Designing an antibody against a bacterial FeS cluster biogenesis protein

How does an antibody hold a surface crowded with charge? This site on an FeS cluster biogenesis domain-containing protein from Pseudomonadota combined aspartate-rich loops, a few basic residues and small nonpolar patches. Covering charged groups strips away their water, so a binder must supply polar partners in return. All structures and outcomes here came from a prediction model, and none was measured in the laboratory.

Target sequence: MFKITPEAAMQIKKNNTDNLPLRVAAKYEEDGSIHYGMGFDDRGLDEDITIKSEGIDIVIEASSIPILNDTTLDYAKLDGDDQSFIFINPKDPNYKAPTE

Starting antibody variable domains: VH: EVQLQQSGPELVQPGASVKISCKTSGYTYSLRYMHWVKQSHGKSLEWIGGINLKTDKTSYKQSFKDKATLTVDKSSSTAYMELNSLTSEDSAVYYCATYGGAYWGQGTLVTVSA VL: DILLTQSPAILSVSPGERVSFSCRASQSVSFMFHWFQQRINGSPRLLIEYADKLASGIPSRFSGSGSGTDFTLTINSVESEDIADYYCQQQFLNPRTFGSGTKLEIK

The predicted pose of the binder on its target:
Amino acid sequence: MFKITPEAAMQIKKNNTDNLPLRVAAKYEEDGSIHYGMGFDDRGLDEDITIKSEGIDIVIEASSIPILNDTTLDYAKLDGDDQSFIFINPKDPNYKAPTE
Amino acid sequence: EVQLQQSGPELVQPGASVKISCKTSGYTYSLRYMHWVKQSHGKSLEWIGGINLKTDKTSYKQSFKDKATLTVDKSSSTAYMELNSLTSEDSAVYYCATYGGAYWGQGTLVTVSA
Amino acid sequence: DILLTQSPAILSVSPGERVSFSCRASQSVSFMFHWFQQRINGSPRLLIEYADKLASGIPSRFSGSGSGTDFTLTINSVESEDIADYYCQQQFLNPRTFGSGTKLEIK
């Protein structure tokens, strides 16, 4: 199932001035890579799935569920860059397993 | 099937206040947020602010923070925008919109005359 | 504030032609990006939500593409009823912002 880390939840709460659910989505590009999206959701679509992770209400776009299953949203530095939101997805061909 | 019905046109004096209503009807179980948008004659759309329909939390564009006040009456399913200290620059059509912009009110013309 | 730059300001095309509207954001808005149509004397009408999803009741000749900063609205075969102003909007960060619009004219 999709989940988020405590670090991601903290950053989401800072950004959520409208107190709306977090919306997440993913789709395959033509080259087989995965494009991820996130934002704050003004509405619910009837087919969307709502879950709660780390105290955050999360709306998952229905078409994204097969892609986002077993995905974790984190907020971390990757390779020495500034902190950013990172989708950790074992099914992603560009996936790099996190170092413990 | 969601409909947004706004209050009718307003002709007002400079310095006055107006309160525009936006009543929702129809099938509304997914609505989370109400936007308010200004459109001056011949100009683009300008977001004024919005209100979370569940929590009453408000957000405003900085230029409207001292101009507009957004409220909601959940018992009547009616959102309100109050504009204060009106000047001729406030003459515009004002819209409410919800459901991510899928539903818009018909607009309320506010005319501030000398 | 996130600036949305629409180009061109006016598109003049013949019926049946394919037309594309461009909108560029000053920073990434992910997929929190929408397109609206506004006919003369009308309220805005949602065409495309979340960058590429066709809104309910909108003809299939309309489509959207893009993510991040560069977004395109396309009408595959323009009809006379498509005469309108077209606006892009982001709702990634407050204040939510609109582009200045592109007017579609039919020759």
């Amino acid at each position: 199932m999709f989940k988020i880390t405590p670090e991601a939840a903290m950053q989401i709460k800072k950004n959520n001035t409208d107190n709306l659910p977090l919306r997440v989505a993913a789709k395959y590009e033509e080259d087989g890579s995965i494009h991820y999206g996130m934002g704050f959701d003004d509405r619910g679509l009837d087919e969307d799935i709502t879950i709660k992770s780390e105290g955050i209400d999360i709306v998952i776009e229905a078409s994204s569920i097969p892609i986002l299953n077993d995905t974790t949203l984190d907020y971390a530095k990757l390779d020495g860059d500034d902190q950013s939101f990172i989708f950790i997805n074992p099914k992603d061909p560009n996936y790099k397993a996190p170092t413990e | 099937e969601v409909q947004l019905q706004q209050s009718g046109p307003e002709l007002v004096q400079p310095g006055a206040s107006v309160k525009i209503s936006c009543k929702t009807s129809g099938y509304t179980y997914s609505l989370r947020y109400m936007h308010w948008v200004k459109q001056s004659h011949g100009k683009s759309l300008e977001w004024i602010g919005g209100i979370n329909l569940k929590t009453d939390k408000t957000s405003y564009k900085q230029s409207f923070k001292d101009k507009a006040t957004l409220t909601v009456d959940k018992s009547s399913s009616t959102a309100y925008m109050e504009l204060n200290s009106l000047t001729s620059e406030d003459s515009a059509v004002y819209y409410c919109a919800t459901y991510g912009g899928a539903y818009w009110g018909q607009g309320t013309l506010v005319t501030v005359s000398a | 504030d996130i600036l949305l730059t629409q180009s061109p300001a006016i598109l003049s095309v013949s019926p049946g032609e394919r037309v594309s509207f461009s909108c560029r954001a000053s920073q990434s808005v992910s997929f929190m990006f929408h397109w609206f149509q506004q006919r003369i004397n009308g309220s805005p009408r949602l065409l495309i939500e979340y960058a590429d999803k066709l809104a309910s009741g909108i003809p299939s000749r309309f489509s959207g593409s893009g993510s991040g900063t560069d977004f395109t609205l396309t009408i595959n075969s323009v009809e006379s009823e498509d005469i309108a102003d077209y606006y892009c909007q982001q709702q990634f960060l407050n204040p939510r912002t609109f582009g200045s619009g592109t007017k579609l004219e039919i020759k």

The prefixes H: and L: mark the antibody's heavy and light chains, each numbered sequentially; unprefixed residues belong to the target. Every design was built from, and compared with, the best one so far, called the incumbent.

Design 1 put isoleucine in place of L:Phe31, a CDR-L1 residue lying against Arg23, Ala25, Gly37 and Met38. Predicted binding was improved, and this became the incumbent. The isoleucine only grazed Ala25 and Gly37, so contacts alone did not explain the gain, though a smaller side chain may have sat more easily against these strands.

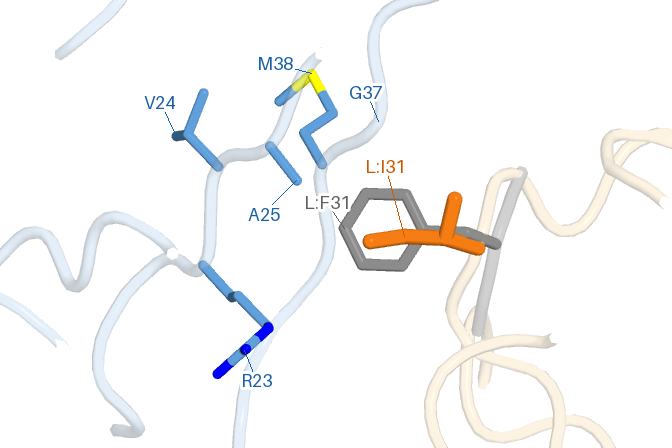
Isoleucine (orange) in place of L:Phe31 (gray), near the target's Arg23, Ala25, Gly37 and Met38 (blue). In every panel, a dashed line is a polar contact in that particular model; some don't hold up in repeat predictions, and the text doesn't count them.

Design 2 had glycine in place of H:Ser30, leucine in place of H:Arg32 and asparagine in place of H:Tyr99. The serine had no stable contact. The arginine, in CDR-H1, had formed a salt bridge with Asp41, touched Pro21 and Asp42, and hydrogen-bonded to the Arg43 backbone. The tyrosine, in CDR-H3, had leaned on Arg43 and bonded to the Gly44 backbone. The modelled interface deteriorated. Leucine kept only the packing, and asparagine scarcely reached Asp42 and Arg43. New contacts elsewhere apparently could not offset the lost polar bonds.

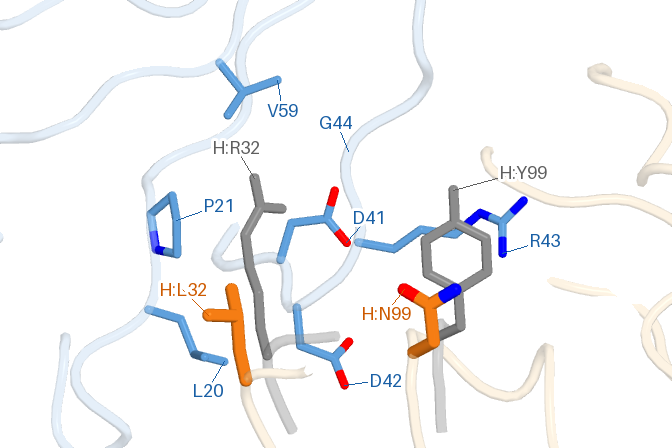
Leucine in place of H:Arg32 and asparagine in place of H:Tyr99, with Pro21 and Asp41 through Gly44.

Design 3 combined glycine in place of H:Arg32 with leucine in place of L:Ser30, which had hydrogen-bonded to the Met38 backbone, and phenylalanine in place of L:Tyr50, a CDR-L2 residue that rested on Arg23 and bonded to Asp41. Predicted affinity decreased sharply. The model could not place the antibody reliably, perhaps because all three side chains had lost their hydrogen-bonding groups.

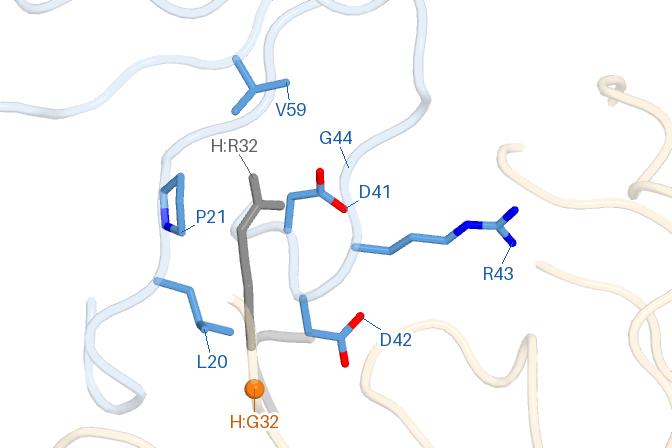
Glycine in place of H:Arg32, laid onto the incumbent's pose near Pro21, Asp41, Asp42 and Arg43.

In design 4, aspartate went in place of H:Ser59, a hydrogen-bond partner of Asp18; alanine in place of L:Tyr50; and methionine in place of L:Lys53, which had paired with Glu61. Predicted binding was greatly reduced. The antibody shifted, bringing the alanine onto Gly37 and the methionine onto Lys27 and Tyr36, and breaking hydrogen bonds to Met38, Asp42 and Gly44. The aspartate bonded to Thr17 but sat near Asp18, where repulsion probably added to the cost.

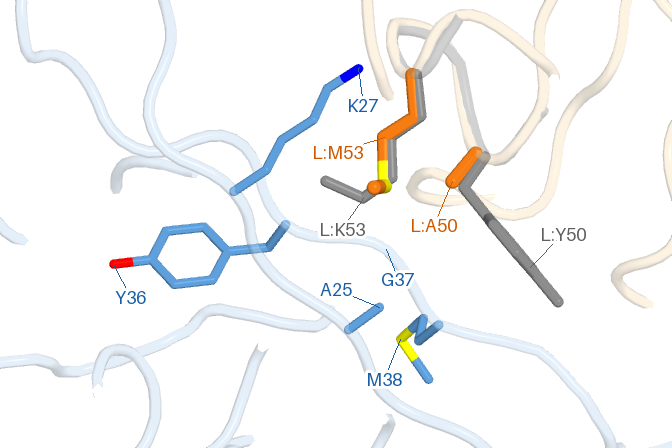
Alanine in place of L:Tyr50 and methionine in place of L:Lys53, with the old binder laid onto the new pose near Lys27, Tyr36 and Gly37.

Design 5 tried methionine in place of H:Arg32, aspartate in place of L:Ser30 and glycine in place of L:Tyr50, altering the residues that held Asp41 and the Met38 backbone. The set was predicted to be strongly deleterious. No dependable pose emerged, and removing Asp41's partners was again a plausible cause.

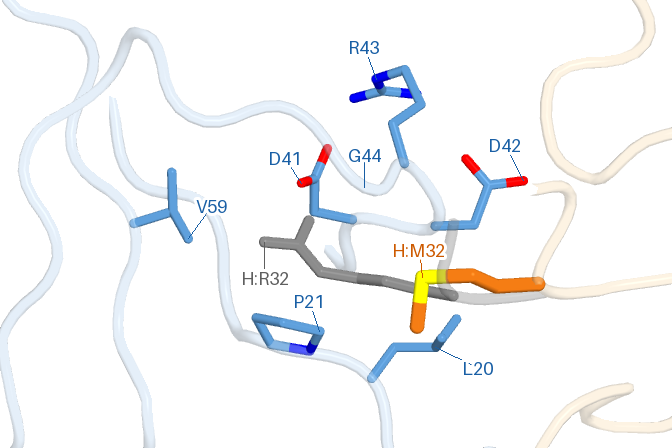
Methionine in place of H:Arg32, beside Pro21, Asp41, Asp42 and Arg43.

Design 6 placed asparagine at H:Ser59, by Asp18; serine at H:Tyr99, by Arg43 and Gly44; and phenylalanine at L:Met32, which had covered Gly39. The modelled interface deteriorated badly, leaving the binding mode uncertain. A rigid ring may have fitted poorly over the glycine, but its effect could not be separated from the others.

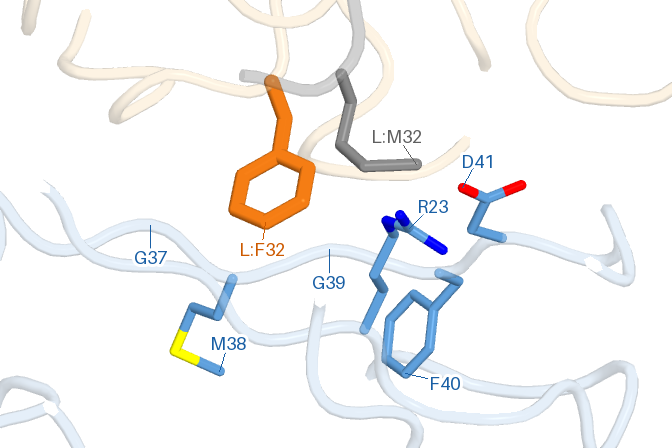
Phenylalanine in place of L:Met32, near Met38, Gly39, Phe40 and Asp41.

Design 7 made one mutation, tyrosine in place of L:Arg96, the CDR-L3 residue that formed salt bridges with Asp18 and Asp42. Predicted affinity decreased. Tyrosine merely brushed Asp18 and Leu20, and H:Arg32 also lost its bridge to Asp41. The acidic cluster seemed to need a positive charge nearby.

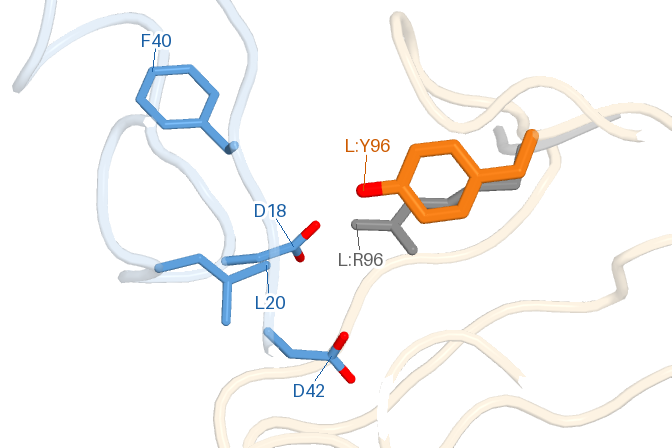
Tyrosine in place of L:Arg96, among Asp18, Leu20, Phe40 and Asp42.

Design 8 introduced histidine in place of H:Tyr33, leucine in place of H:Gly100 and aspartate in place of L:Tyr50. H:Tyr33 had bonded to Asp18 and lain across it, Leu20 and Asp42; the glycine had skimmed Asp42 and Arg43; L:Tyr50 had held Arg23 and Asp41. Predicted binding was much reduced. With no trustworthy pose to inspect, crowding at the former glycine and repulsion from Asp41 remained guesses.

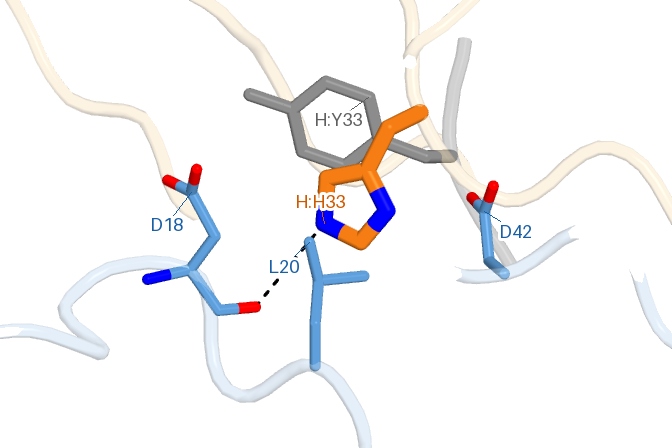
Histidine in place of H:Tyr33, beside Asp18, Leu20 and Asp42.

Design 9 put arginine in place of L:Gln91, a CDR-L3 residue in faint contact with Phe40 and Asp42. This was predicted to be highly deleterious. The arginine made the same marginal contacts and no salt bridge. With L:Arg96 already engaging Asp42, a second large cation may have been buried without a partner.

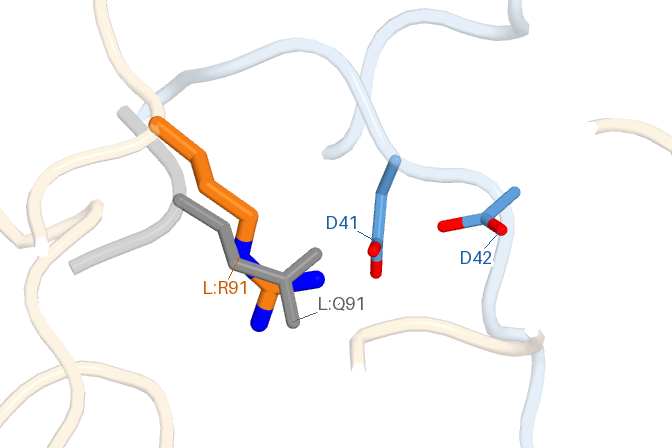
Arginine in place of L:Gln91, near Asp41 and Asp42.

Design 10 brought together asparagine in place of H:Tyr99, arginine in place of L:Gln91 and tyrosine in place of L:Arg96. The old residues had touched Arg43 and Gly44, Phe40 and Asp42, and Asp18 and Asp42, respectively. The modelled interface improved, and all three mutations were carried forward. L:Arg91 now formed salt bridges with Asp41 and Asp42, while L:Tyr96 hydrogen-bonded to Asp18. H:Asn99 preserved the tyrosine's contacts and bonded to Asp42 through its backbone, and H:Arg32 let go of Asp41, Asp42 and Arg43. Each light-chain mutation had been unfavorable alone, suggesting that moving the charge worked where removing or doubling it had not, although the asparagine may also have contributed.

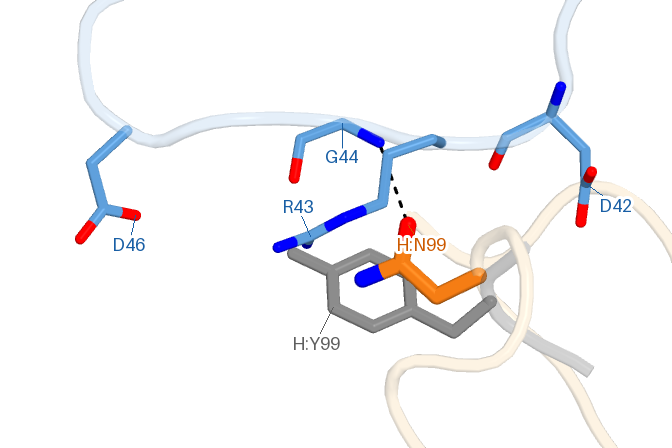
Asparagine in place of H:Tyr99, with Asp42, Arg43, Gly44 and Asp46.

Design 11 had glutamine in place of H:Asn52, which bonded to the backbone of Asp18 and Asn19; serine in place of H:Thr55, at the edge of Asn19; and glutamine in place of L:Ile31, on Gly37. Predicted affinity decreased steeply. H:Gln52 kept only the Asp18 bond and the serine lost touch, while L:Gln31 stayed on Gly37 and bonded to His35. These modest changes did not clearly account for so large a drop.

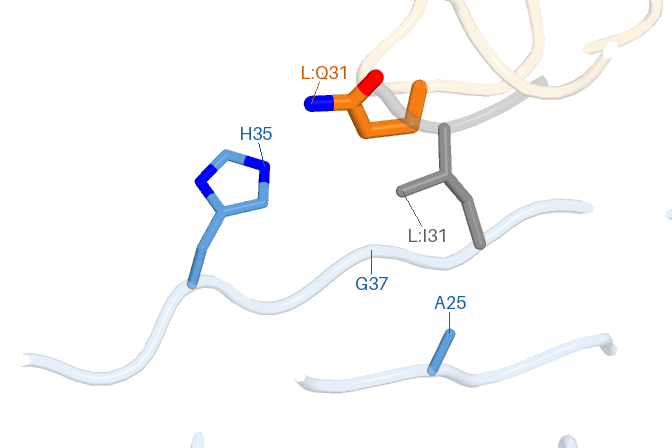
Glutamine in place of L:Ile31, near Ala25, His35 and Gly37.

In design 12, valine went in place of H:Thr55, beside Asn19; aspartate in place of H:Gly100, whose backbone bonded to Asp42; and alanine in place of L:Asn94, a partner of Asp18. The modelled interface deteriorated severely, and no convincing pose remained. An acid beside Asp42 and a lost bond to Asp18 were both likely liabilities.

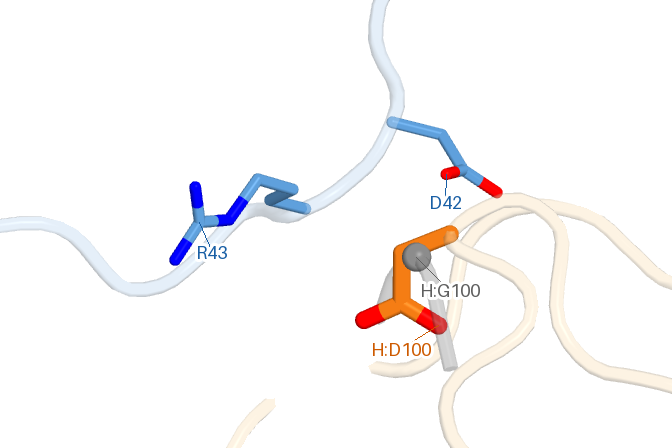
Aspartate in place of H:Gly100, next to Asp42 and Arg43.

Design 13 used leucine in place of H:Arg32, which by then touched only Pro21; methionine in place of H:Tyr33, over Asp18, Leu20 and Asp42; and valine in place of L:Ala55, which had no consistent contact. Predicted affinity increased, making this the incumbent. Leucine nestled against Leu20, Pro21 and Asp42, methionine retained the tyrosine's packing, and valine just reached Asp42's neighbor Arg43. The hydrogen bonds from H:Tyr33 and L:Tyr96 to Asp18 disappeared. The same leucine had been part of design 2, but L:Arg91 had since taken over Asp41, probably freeing this position for nonpolar packing.

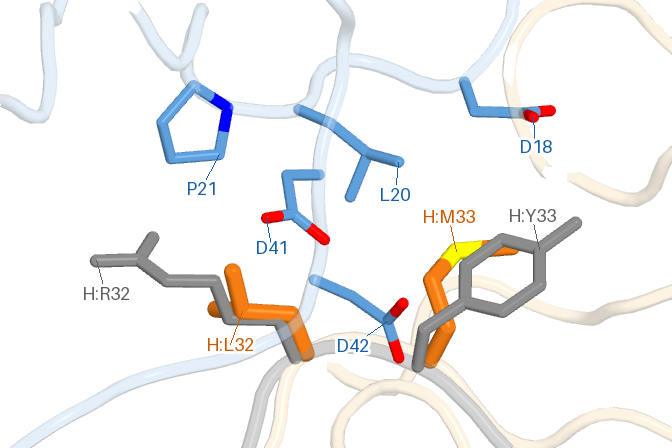
Methionine in place of H:Tyr33 and leucine in place of H:Arg32, with Asp18, Leu20, Pro21 and Asp42.

Design 14 restored tyrosine in place of H:Asn99, which held Asp42 through Gly44, and alanine in place of L:Val55, near Arg43. It also put methionine in place of L:Ile31, by then against Arg23, Gly37 and Met38. Predicted binding was markedly reduced. The tyrosine gained a bond to Arg43 but lacked the backbone bond to Asp42, the alanine lost contact, and the methionine lay on Ala25 and Gly37. L:Tyr50 traded its bond to Arg23 for one to the Arg43 backbone. A looser hold on Arg23 and Asp42 may have been responsible.

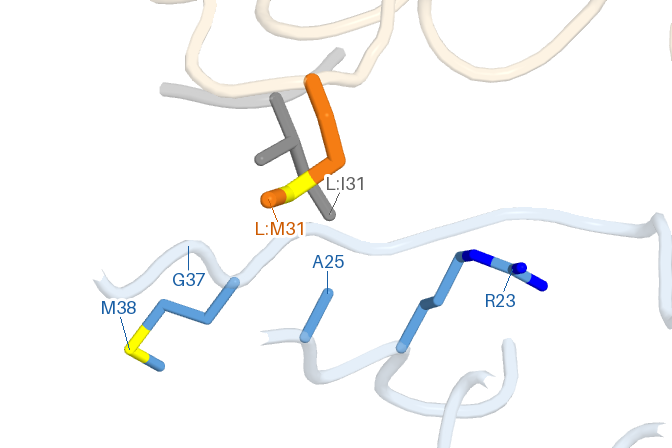
Methionine in place of L:Ile31, with Arg23, Ala25, Gly37 and Met38.

Design 15 tried phenylalanine in place of H:Met33, over Asp18, Leu20 and Asp42; histidine in place of H:Asn52, bonded to the Asp18 backbone; and methionine in place of L:Val55, near Arg43. The combination was predicted to be deleterious. Phenylalanine and methionine matched their predecessors' contacts, histidine switched to Asn19, and L:Tyr96 regained Asp18. However, H:Leu32 left Leu20, H:Lys57 stopped packing against Thr17, and L:Lys53 left Leu45, so the added bulk may have loosened the fit.

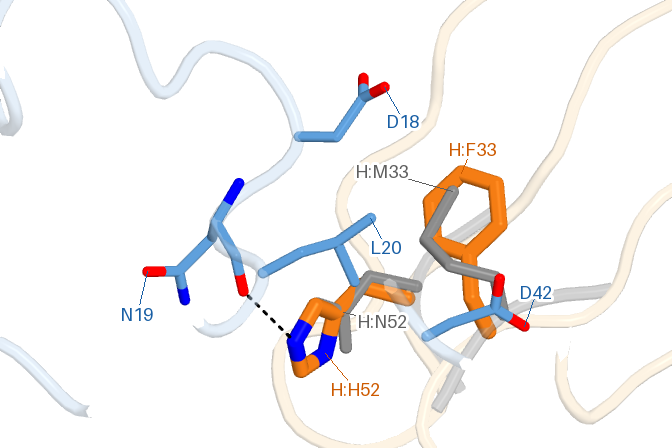
Phenylalanine in place of H:Met33 and histidine in place of H:Asn52, near Asp18, Asn19, Leu20 and Asp42.

Design 13 was therefore the best overall, with a confidently modelled interface and predicted binding much improved over the start.

Final sequence: VH: EVQLQQSGPELVQPGASVKISCKTSGYTYSLLMMHWVKQSHGKSLEWIGGINLKTDKTSYKQSFKDKATLTVDKSSSTAYMELNSLTSEDSAVYYCATNGGAYWGQGTLVTVSA VL: DILLTQSPAILSVSPGERVSFSCRASQSVSIMFHWFQQRINGSPRLLIEYADKLVSGIPSRFSGSGSGTDFTLTINSVESEDIADYYCQQRFLNPYTFGSGTKLEIK

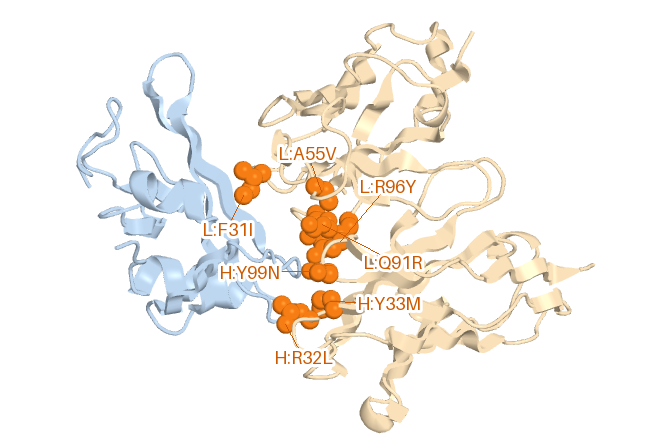
The final complex, with the target pale blue, the antibody pale orange and the mutated side chains as orange spheres.

The predictions favored one well-placed arginine, L:Arg91, facing Asp41 and Asp42, supported by L:Tyr50 and the backbones of H:Asn99 and H:Gly100. With that charge in place, nonpolar H:Leu32 and H:Met33 suited the Leu20–Pro21 patch, while compact L:Ile31 suited the strands around Gly37. Asp18 took neutral hydrogen-bond donors at H:Asn52, H:Ser59 and L:Asn94. Complementary charges completed the rim: L:Glu49 for Arg43, L:Asp52 for Lys27, and L:Lys53 for Glu47 and Glu61.

The predictions disfavored having arginine at both L:91 and L:96, or at neither. They also argued against new acids near Asp18, Asp41 or Asp42 and against replacing L:Tyr50 or H:Gly100, although those mutations were only ever tried alongside others.